A nanobody against a bacterial gamma-glutamylcyclotransferase AIG2-like domain-containing protein

The target is a bacterial gamma-glutamylcyclotransferase AIG2-like domain-containing protein, possibly one domain of it: MLYFAYGSNMDWEQMRQRCPSAKFVSIAKLKDYRFAIARTSHSRGCGSAGVLPQAGANVWGIVYEIDAKDFGPLDAAEDFVPGRGKNSYTRRECTVYADGDEGKTFLVSLYFPEVEENPPLPNAEYKRLIVGGARHWRLPQGYVVELERMKVAKDGKGRIRR

The starting nanobody, numbered sequentially along its chain: QVQLQESGGGLVQAGGSLRLSCAASGRTRSINAIGWFRKAPGKEREFVAAIRLYIDRTYYADSVKGRFAFSRDNAKNTVYLQMNSLKPEDTAVYYCVAPTRGPRDYEDPDEYDYWGQGTQVTVSS

Co-folded model of the target and the binder:
Amino acid sequence: MLYFAYGSNMDWEQMRQRCPSAKFVSIAKLKDYRFAIARTSHSRGCGSAGVLPQAGANVWGIVYEIDAKDFGPLDAAEDFVPGRGKNSYTRRECTVYADGDEGKTFLVSLYFPEVEENPPLPNAEYKRLIVGGARHWRLPQGYVVELERMKVAKDGKGRIRR
Amino acid sequence: QVQLQESGGGLVQAGGSLRLSCAASGRTRSINAIGWFRKAPGKEREFVAAIRLYIDRTYYADSVKGRFAFSRDNAKNTVYLQMNSLKPEDTAVYYCVAPTRGPRDYEDPDEYDYWGQGTQVTVSS
């Protein structure tokens, strides 16, 4: 089963721990969405990533192949329970383009946020997982630069930490 | 920690065929491609071919197109390179290679972190 990660699960170490069966398939592009900090993650205590509809925009991420049994732990990490009325994220299928090649598609599962109007900022550790994963897997350089510009919450002394 | 084991090299007459095998073992979950390079005496390492493991996409050097073809056995985690219509200039040590992450340039040897020990292919006139 194919899974598209655009957030902290792009970090290979975290992804291996959550989904021991995970295999790296490809980098990929999700067309007509934009990356954003979209909601609160109560487990992380900060804002967390999502994909929001936007014509002409793209989200880059990682396609993993994972065994069906590893979706349970993955859903739990995303605060998703099938059939539950209130979830932080909902797992749905979408088409993504392998290496950004619009002639080569994958049907993948990915997590869509329950969007908050004014989400808190992410913390530096969360940003490090996303940017580190994007660099490790060699997402397009222009996209990595945009992720590196992600603002993070100030420490308790009013300074921004990177 | 990925180990690559080549087999299937040997001596063959010009116009003959060989099938090389590459078996990957160890921590292979981050590997999405397998490639072949060759080294002949007095020449630089040369790209031969590469295959994407999860996408039906192959890359061949111009010198081998139409003569060499991949196949694979996913159950054995093994990739095969069928080499047909062999020529004396195909004589080389053939190395199976794998990256730790997706290559940007399949023909660049620096994209590949894992190298097998090599298998000799000798094509006699």
């Amino acid at each position: 089963m194919l899974y598209f990660a655009y957030g902290s699960n792009m970090d290979w170490e975290q992804m291996r721990q959550r989904c021991p069966s995970a295999k790296f398939v490809s980098i990929a592009k999700l067309k007509d969405y934009r990356f954003a900090i979209a909601r609160t993650s109560h487990s992380r205590g900060c804002g967390s990533a999502g994909v929001l509809p936007q014509a002409g925009a793209n989200v880059w991420g990682i396609v993993y192949e994972i065994d069906a049994k590893d979706f349970g732990p993955l859903d739990a990490a995303e605060d998703f329970v099938p059939g539950r009325g209130k979830n932080s994220y909902t797992r749905r299928e979408c088409t993504v383009y392998a290496d950004g090649d619009e002639g080569k598609t994958f049907l993948v599962s990915l997590y869509f946020p329950e969007v908050e109007e004014n989400p808190p900022l992410p913390n530096a550790e969360y940003k490090r997982l996303i940017v580190g994963g994007a660099r490790h897997w060699r997402l397009p350089q222009g996209y990595v630069v945009e992720l590196e510009r992600m603002k993070v919450a100030k420490d308790g002394k009013g300074r921004i930490r990177r | 920690q990925v180990q690559l084991q080549e087999s299937g090299g040997g001596l063959v007459q010009a116009g003959g065929s060989l099938r090389l095998s590459c078996a990957a073992s160890g921590r292979t979950r981050s590997i999405n491609a397998i490639g072949w390079f060759r080294k002949a005496p007095g020449k630089e390492r040369e790209f031969v071919a590469a295959i994407r493991l999860y996408i039906d996409r192959t890359y061949y050097a111009d010198s081998v197109k139409g003569r060499f073809a991949f196949s694979r056995d996913n159950a054995k985690n093994t990739v095969y390179l069928q080499m047909n219509s062999l020529k004396p200039e195909d004589t080389a040590v053939y190395y199976c290679v794998a990256p730790t992450r997706g290559p940007r340039d399949y023909e660049d040897p620096d994209e590949y972190d894992y190298w097998g020990q090599g298998t000799q292919v000798t094509v006699s006139s």

All structures and binding effects described here are computed, and none has been measured.

The first variant, Ser30Lys/Glu111Tyr, has higher predicted affinity than the start. In CDR1, Ser30 touches only target Trp12, whereas lysine also lies against target Trp137 and hydrogen-bonds to His136. In CDR3, Glu111 gives up a salt bridge with target Arg138, which the tyrosine hardly reaches, while binder Gly102 gains a main-chain hydrogen bond with target Trp137. The lysine looks the likelier source of the gain, but the substitutions are not tested separately. Both are carried forward in the running best.

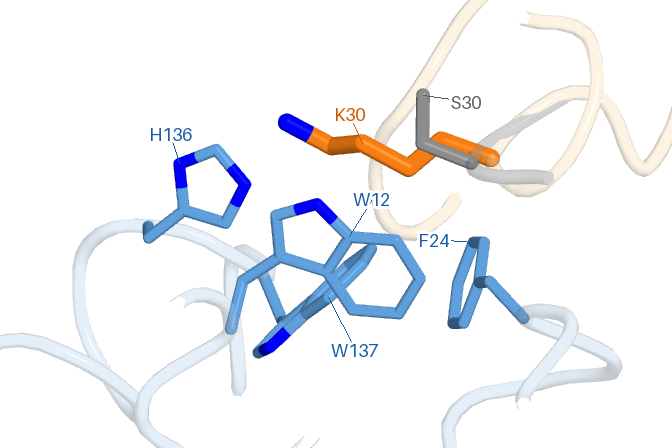
Ser30Lys beside target Trp12, His136 and Trp137, with the old side chain gray, the new one orange and target residues blue. Each close-up shows one of several predicted models, with close polar atoms joined by dashes; a bond that most other predictions lack is treated as absent in the text.

Arg52Asn/Tyr111Glu brings a large predicted loss. Arg52, in CDR2, hydrogen-bonds to target Ser26 and pairs with target Asp99, and a short, neutral asparagine cannot replace that salt bridge. The variant cannot be placed reliably, but since position 111 merely reverts to its starting residue, suspicion falls on losing the arginine.

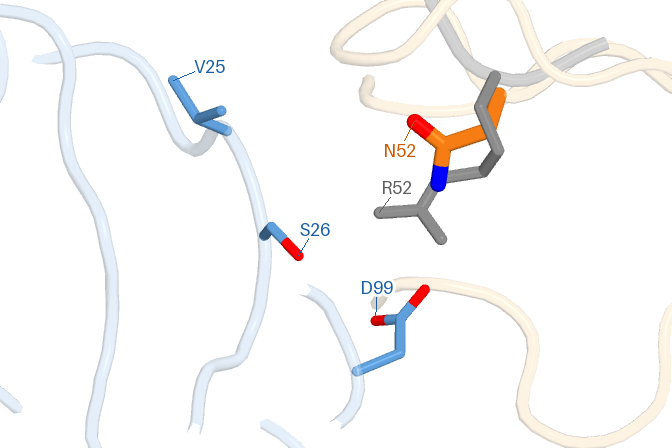
Arg52Asn overlaid on the earlier pose, with target Val25, Ser26 and Asp99.

With Asn32Gln/Arg52Asn, predicted binding is greatly reduced. Asn32 in CDR1 rests against target Phe24 and hydrogen-bonds to the backbone of Val25, a fit that a longer amide might spoil. No dependable complex emerges. The recurrence of Arg52Asn strengthens the case for arginine without isolating it.

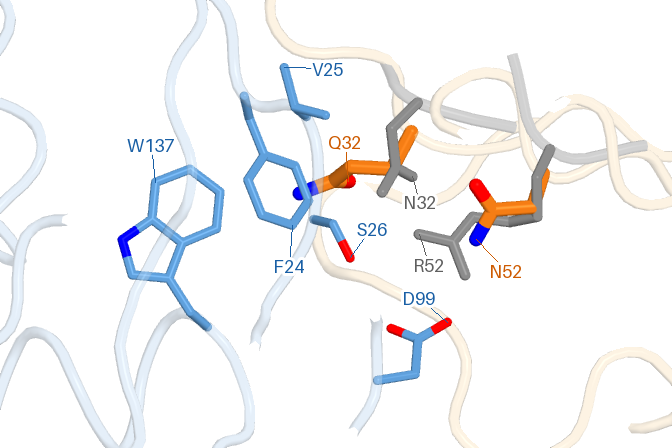
Asn32Gln/Arg52Asn overlaid on the earlier pose, with target Phe24, Val25, Ser26 and Asp99.

Tyr54Arg, in CDR2, is computed to be strongly unfavorable. The tyrosine lies against target Val25. Arginine keeps that contact but also meets target Lys23, so an aromatic ring on a hydrophobic residue is probably traded for repulsion between positive charges.

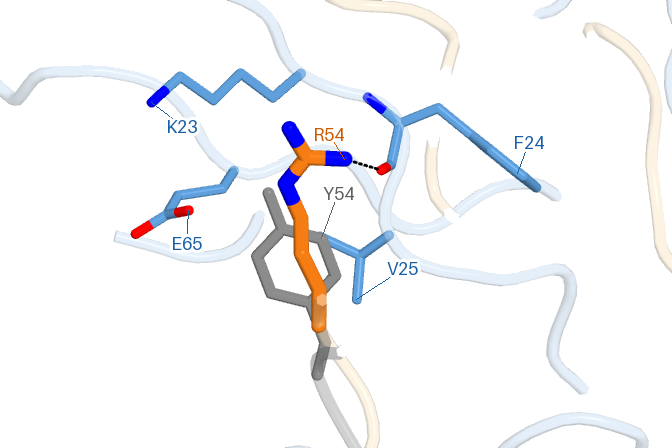
Tyr54Arg with target Lys23, Phe24, Val25 and Glu65.

Predicted affinity for Ile55Asn/Gly102Tyr is much lower. Ile55 in CDR2 sits against target Ala98, Lys104 and Phe106, while Gly102 brings the CDR3 backbone up to target Trp137. Polarity at the first site or bulk at the second could be responsible, and the modelled complex is too uncertain to decide.

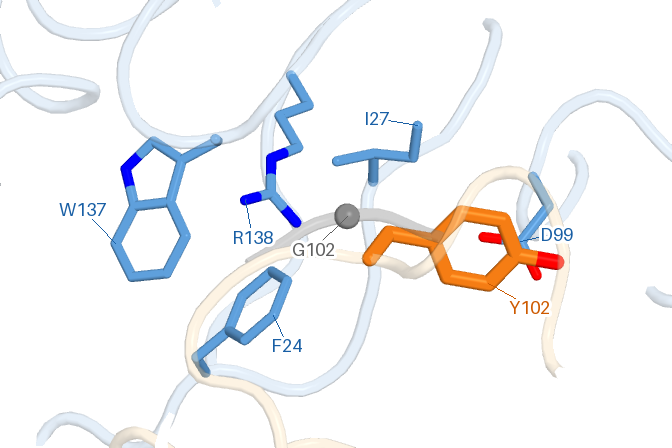
Gly102Tyr overlaid on the earlier pose, with target Ile27, Trp137 and Arg138.

Arg104Lys, in the binder's CDR3, gives a predicted gain. Both side chains lie against target Arg138 despite sharing its charge, so their own contacts do not explain the difference. Elsewhere, the Gly102 backbone gains a hydrogen bond to target Arg138, and binder Arg57 now touches the target's Lys104. Perhaps the slimmer lysine lets the loop settle more closely. It joins Ser30Lys/Glu111Tyr in the running best.

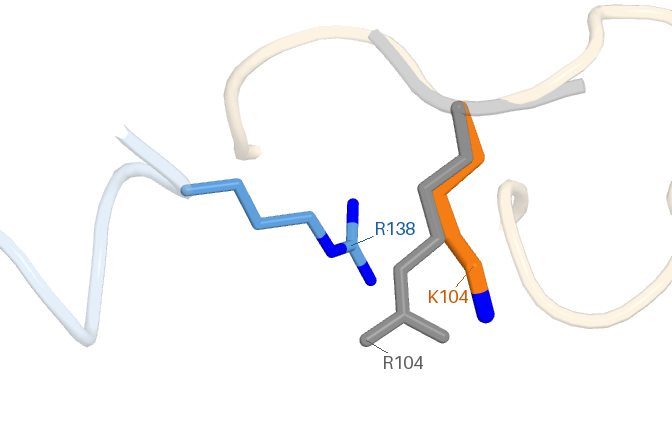
Arg104Lys beside target Arg138.

For Lys30Met/Tyr111Arg, predicted binding is sharply reduced, and no trustworthy arrangement is found. Methionine has roughly the reach of lysine but cannot donate its hydrogen bond to target His136, and arginine adds positive charge near target Arg138. Either could contribute.

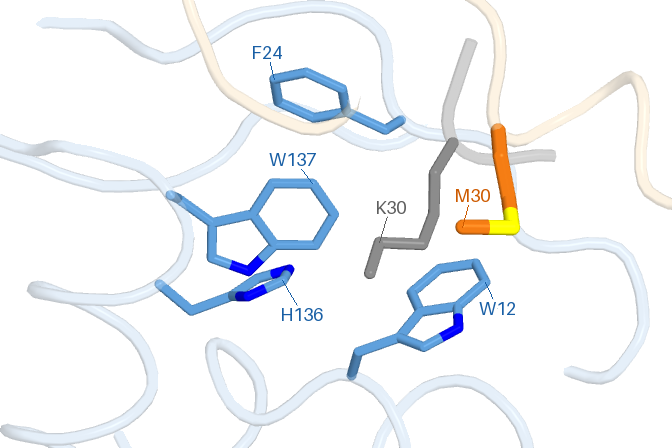
Lys30Met overlaid on the earlier pose, with target Trp12, His136 and Trp137.

Ile31Glu produces a large predicted loss. This CDR1 isoleucine only grazes target Phe24, and the variant has no reliable placement, so direct contacts offer little explanation. The hydrophobic side chain may instead support the loop that presents Lys30 and Asn32.

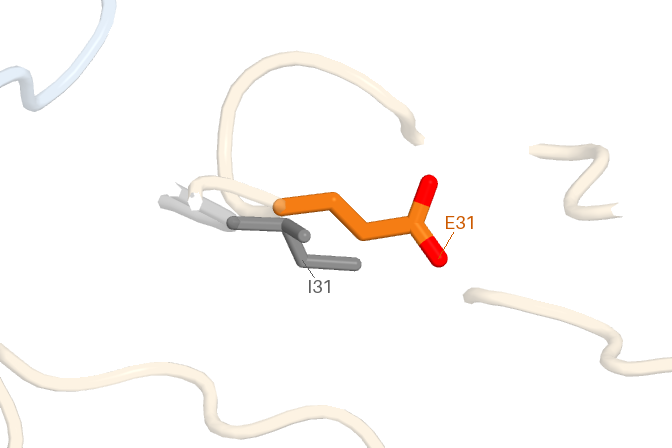
Ile31Glu, with no target residue near enough to be drawn.

Tyr54Thr leaves predicted affinity far below that of the running best. Its binding geometry is unresolved, but a short, branched threonine probably cannot cover target Val25 as the ring does.

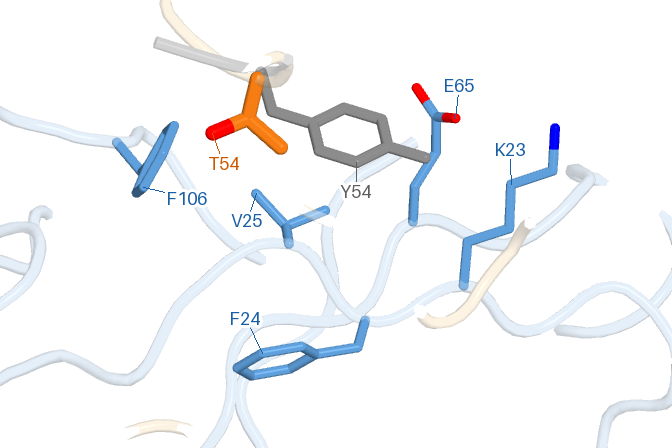
Tyr54Thr overlaid on the earlier pose, with target Lys23, Val25 and Phe106.

Tyr54Arg, now in the design carrying Arg104Lys, is again computed to be highly unfavorable, this time without a credible complex. Since neutral threonine also fares badly, charge is unlikely to be the whole story. What the substitutions share is removal of the aromatic ring from target Val25.

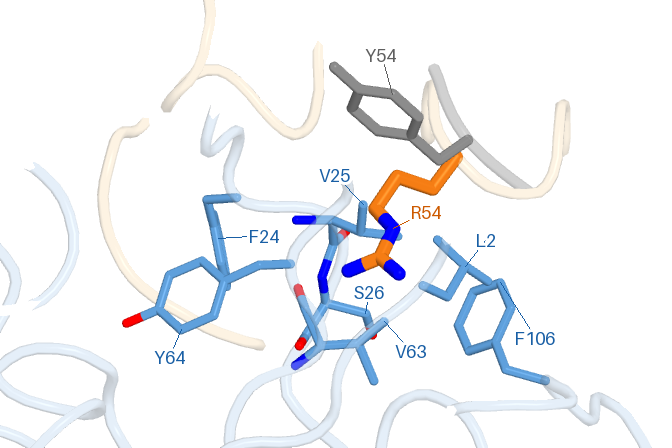
Tyr54Arg overlaid on the earlier pose, with target Phe24, Val25, Ser26 and Phe106.

With Tyr111Phe, predicted binding is essentially unchanged. Either ring only brushes target Arg138, suggesting that the hydroxyl contributes little. Binder Lys104 loses its packing against that arginine at no evident cost. The running best keeps tyrosine.

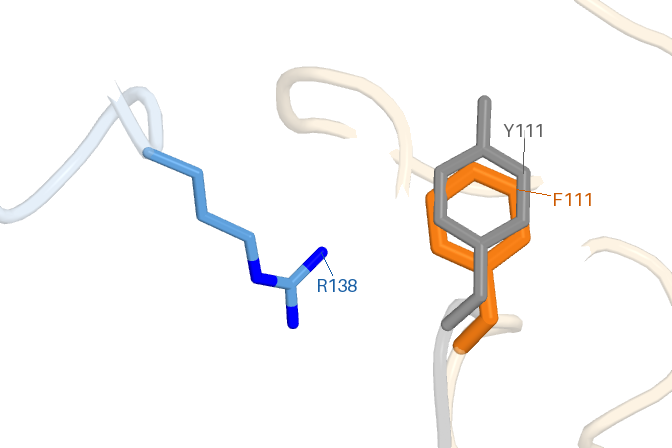
Tyr111Phe near target Arg138.

Lys30Asn/Gly102Pro lowers predicted affinity, though less drastically than the other losses so far. Asn30 still touches target Trp12 and Trp137 but no longer engages His136. Proline packs against target Phe24 and Trp137 and keeps the backbone bond to Arg138, yet the main-chain bond with Trp137 disappears, consistent with proline lacking an amide hydrogen. New contacts, including a salt bridge from binder Arg57 to target Asp99, may cushion the loss.

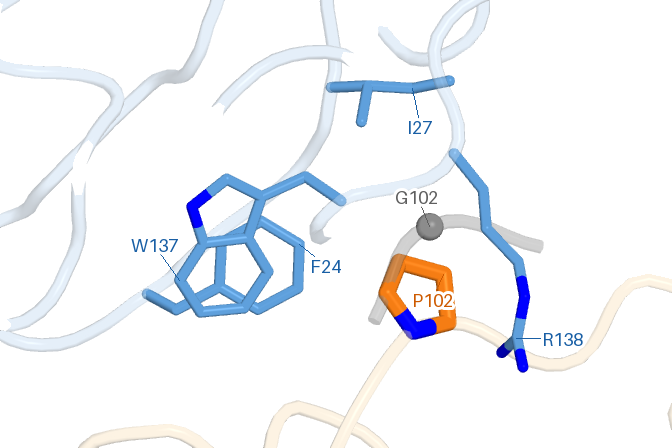
Gly102Pro with target Phe24, Ile27, Trp137 and Arg138.

Lys30Pro carries a heavy predicted loss, and the nanobody's position becomes uncertain. Proline cannot reproduce the lysine's reach across target Trp12 and Trp137 or its bond to His136, and it may also distort CDR1.

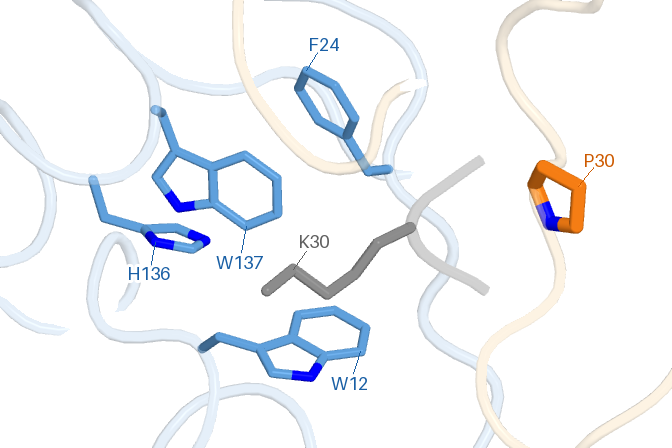
Lys30Pro overlaid on the earlier pose, with target Trp12, His136 and Trp137.

Arg29Ile/Lys30Val is computed to be very unfavorable. Arg29 in CDR1 lies against target Trp12 and Lys23 and pairs its backbone with that of Phe24. The new contacts cannot be read with confidence, but adjacent beta-branched residues would shorten both side chains, remove the amine that bonds to target His136 and possibly disturb the backbone pairing.

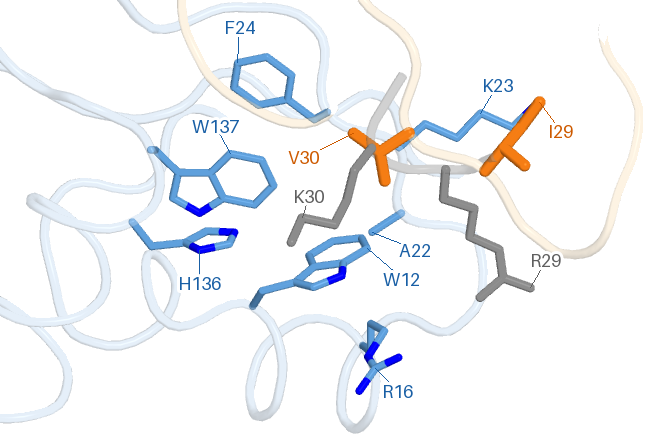
Arg29Ile/Lys30Val with target Trp12, Lys23, Phe24, His136 and Trp137.

Gly102Ala greatly reduces predicted binding. Alanine touches target Ile27, but the backbone hydrogen bonds to target Trp137 and Arg138 are gone, and binder Pro103 loses its own contact with Ile27. Even an added methyl seems to shift this stretch of CDR3, through crowding or altered backbone preferences.

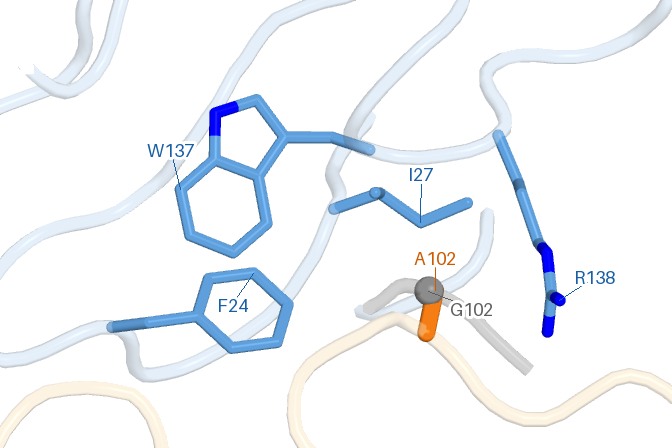
Gly102Ala with target Phe24, Ile27, Trp137 and Arg138.

Arg29Asn/Asn32Val has much lower predicted affinity and yields no convincing complex. Asparagine offers less length to lay against target Trp12 and Lys23, and valine's side chain cannot hydrogen-bond to the backbone of target Val25. Their shares of the loss cannot be separated.

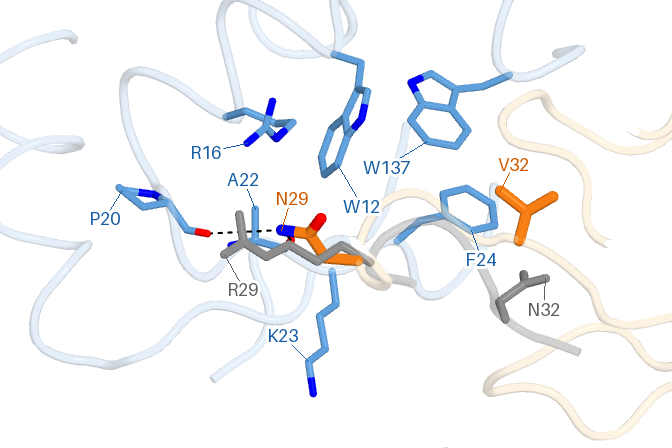
Arg29Asn/Asn32Val with target Trp12, Lys23 and Phe24.

The best design overall is Ser30Lys/Arg104Lys/Glu111Tyr, with a confidently modelled interface and much higher predicted affinity than the start: QVQLQESGGGLVQAGGSLRLSCAASGRTRKINAIGWFRKAPGKEREFVAAIRLYIDRTYYADSVKGRFAFSRDNAKNTVYLQMNSLKPEDTAVYYCVAPTRGPKDYEDPDYYDYWGQGTQVTVSS

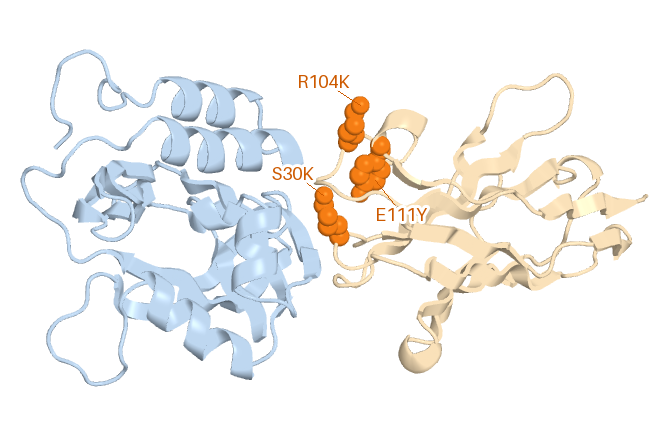
The final complex, with the target pale blue, the binder pale orange and side chains that differ from the start as orange spheres.

Against this target, the predictions favor a binder that hydrogen-bonds to the strand around target Phe24 and Val25 while also engaging target Trp12, His136 and Trp137. In CDR1, that means a long hydrogen-bond donor, lysine, at 30 and a hydrophobic isoleucine at 31. Arg29 and Asn32 look worth keeping, though they are changed only alongside other residues. CDR2 appears to need an aromatic ring at 54 against target Val25 and, again from paired substitutions, arginine at 52 for target Ser26 and Asp99 and a nonpolar residue at 55 for target Phe106. In CDR3, the predictions favor glycine at 102 for its backbone bonds and lysine over arginine at 104, while tyrosine and phenylalanine serve about equally at 111. They argue against shortening residue 30, putting an acid at 31, replacing the ring at 54 with a small or positive side chain, or adding a side chain at 102.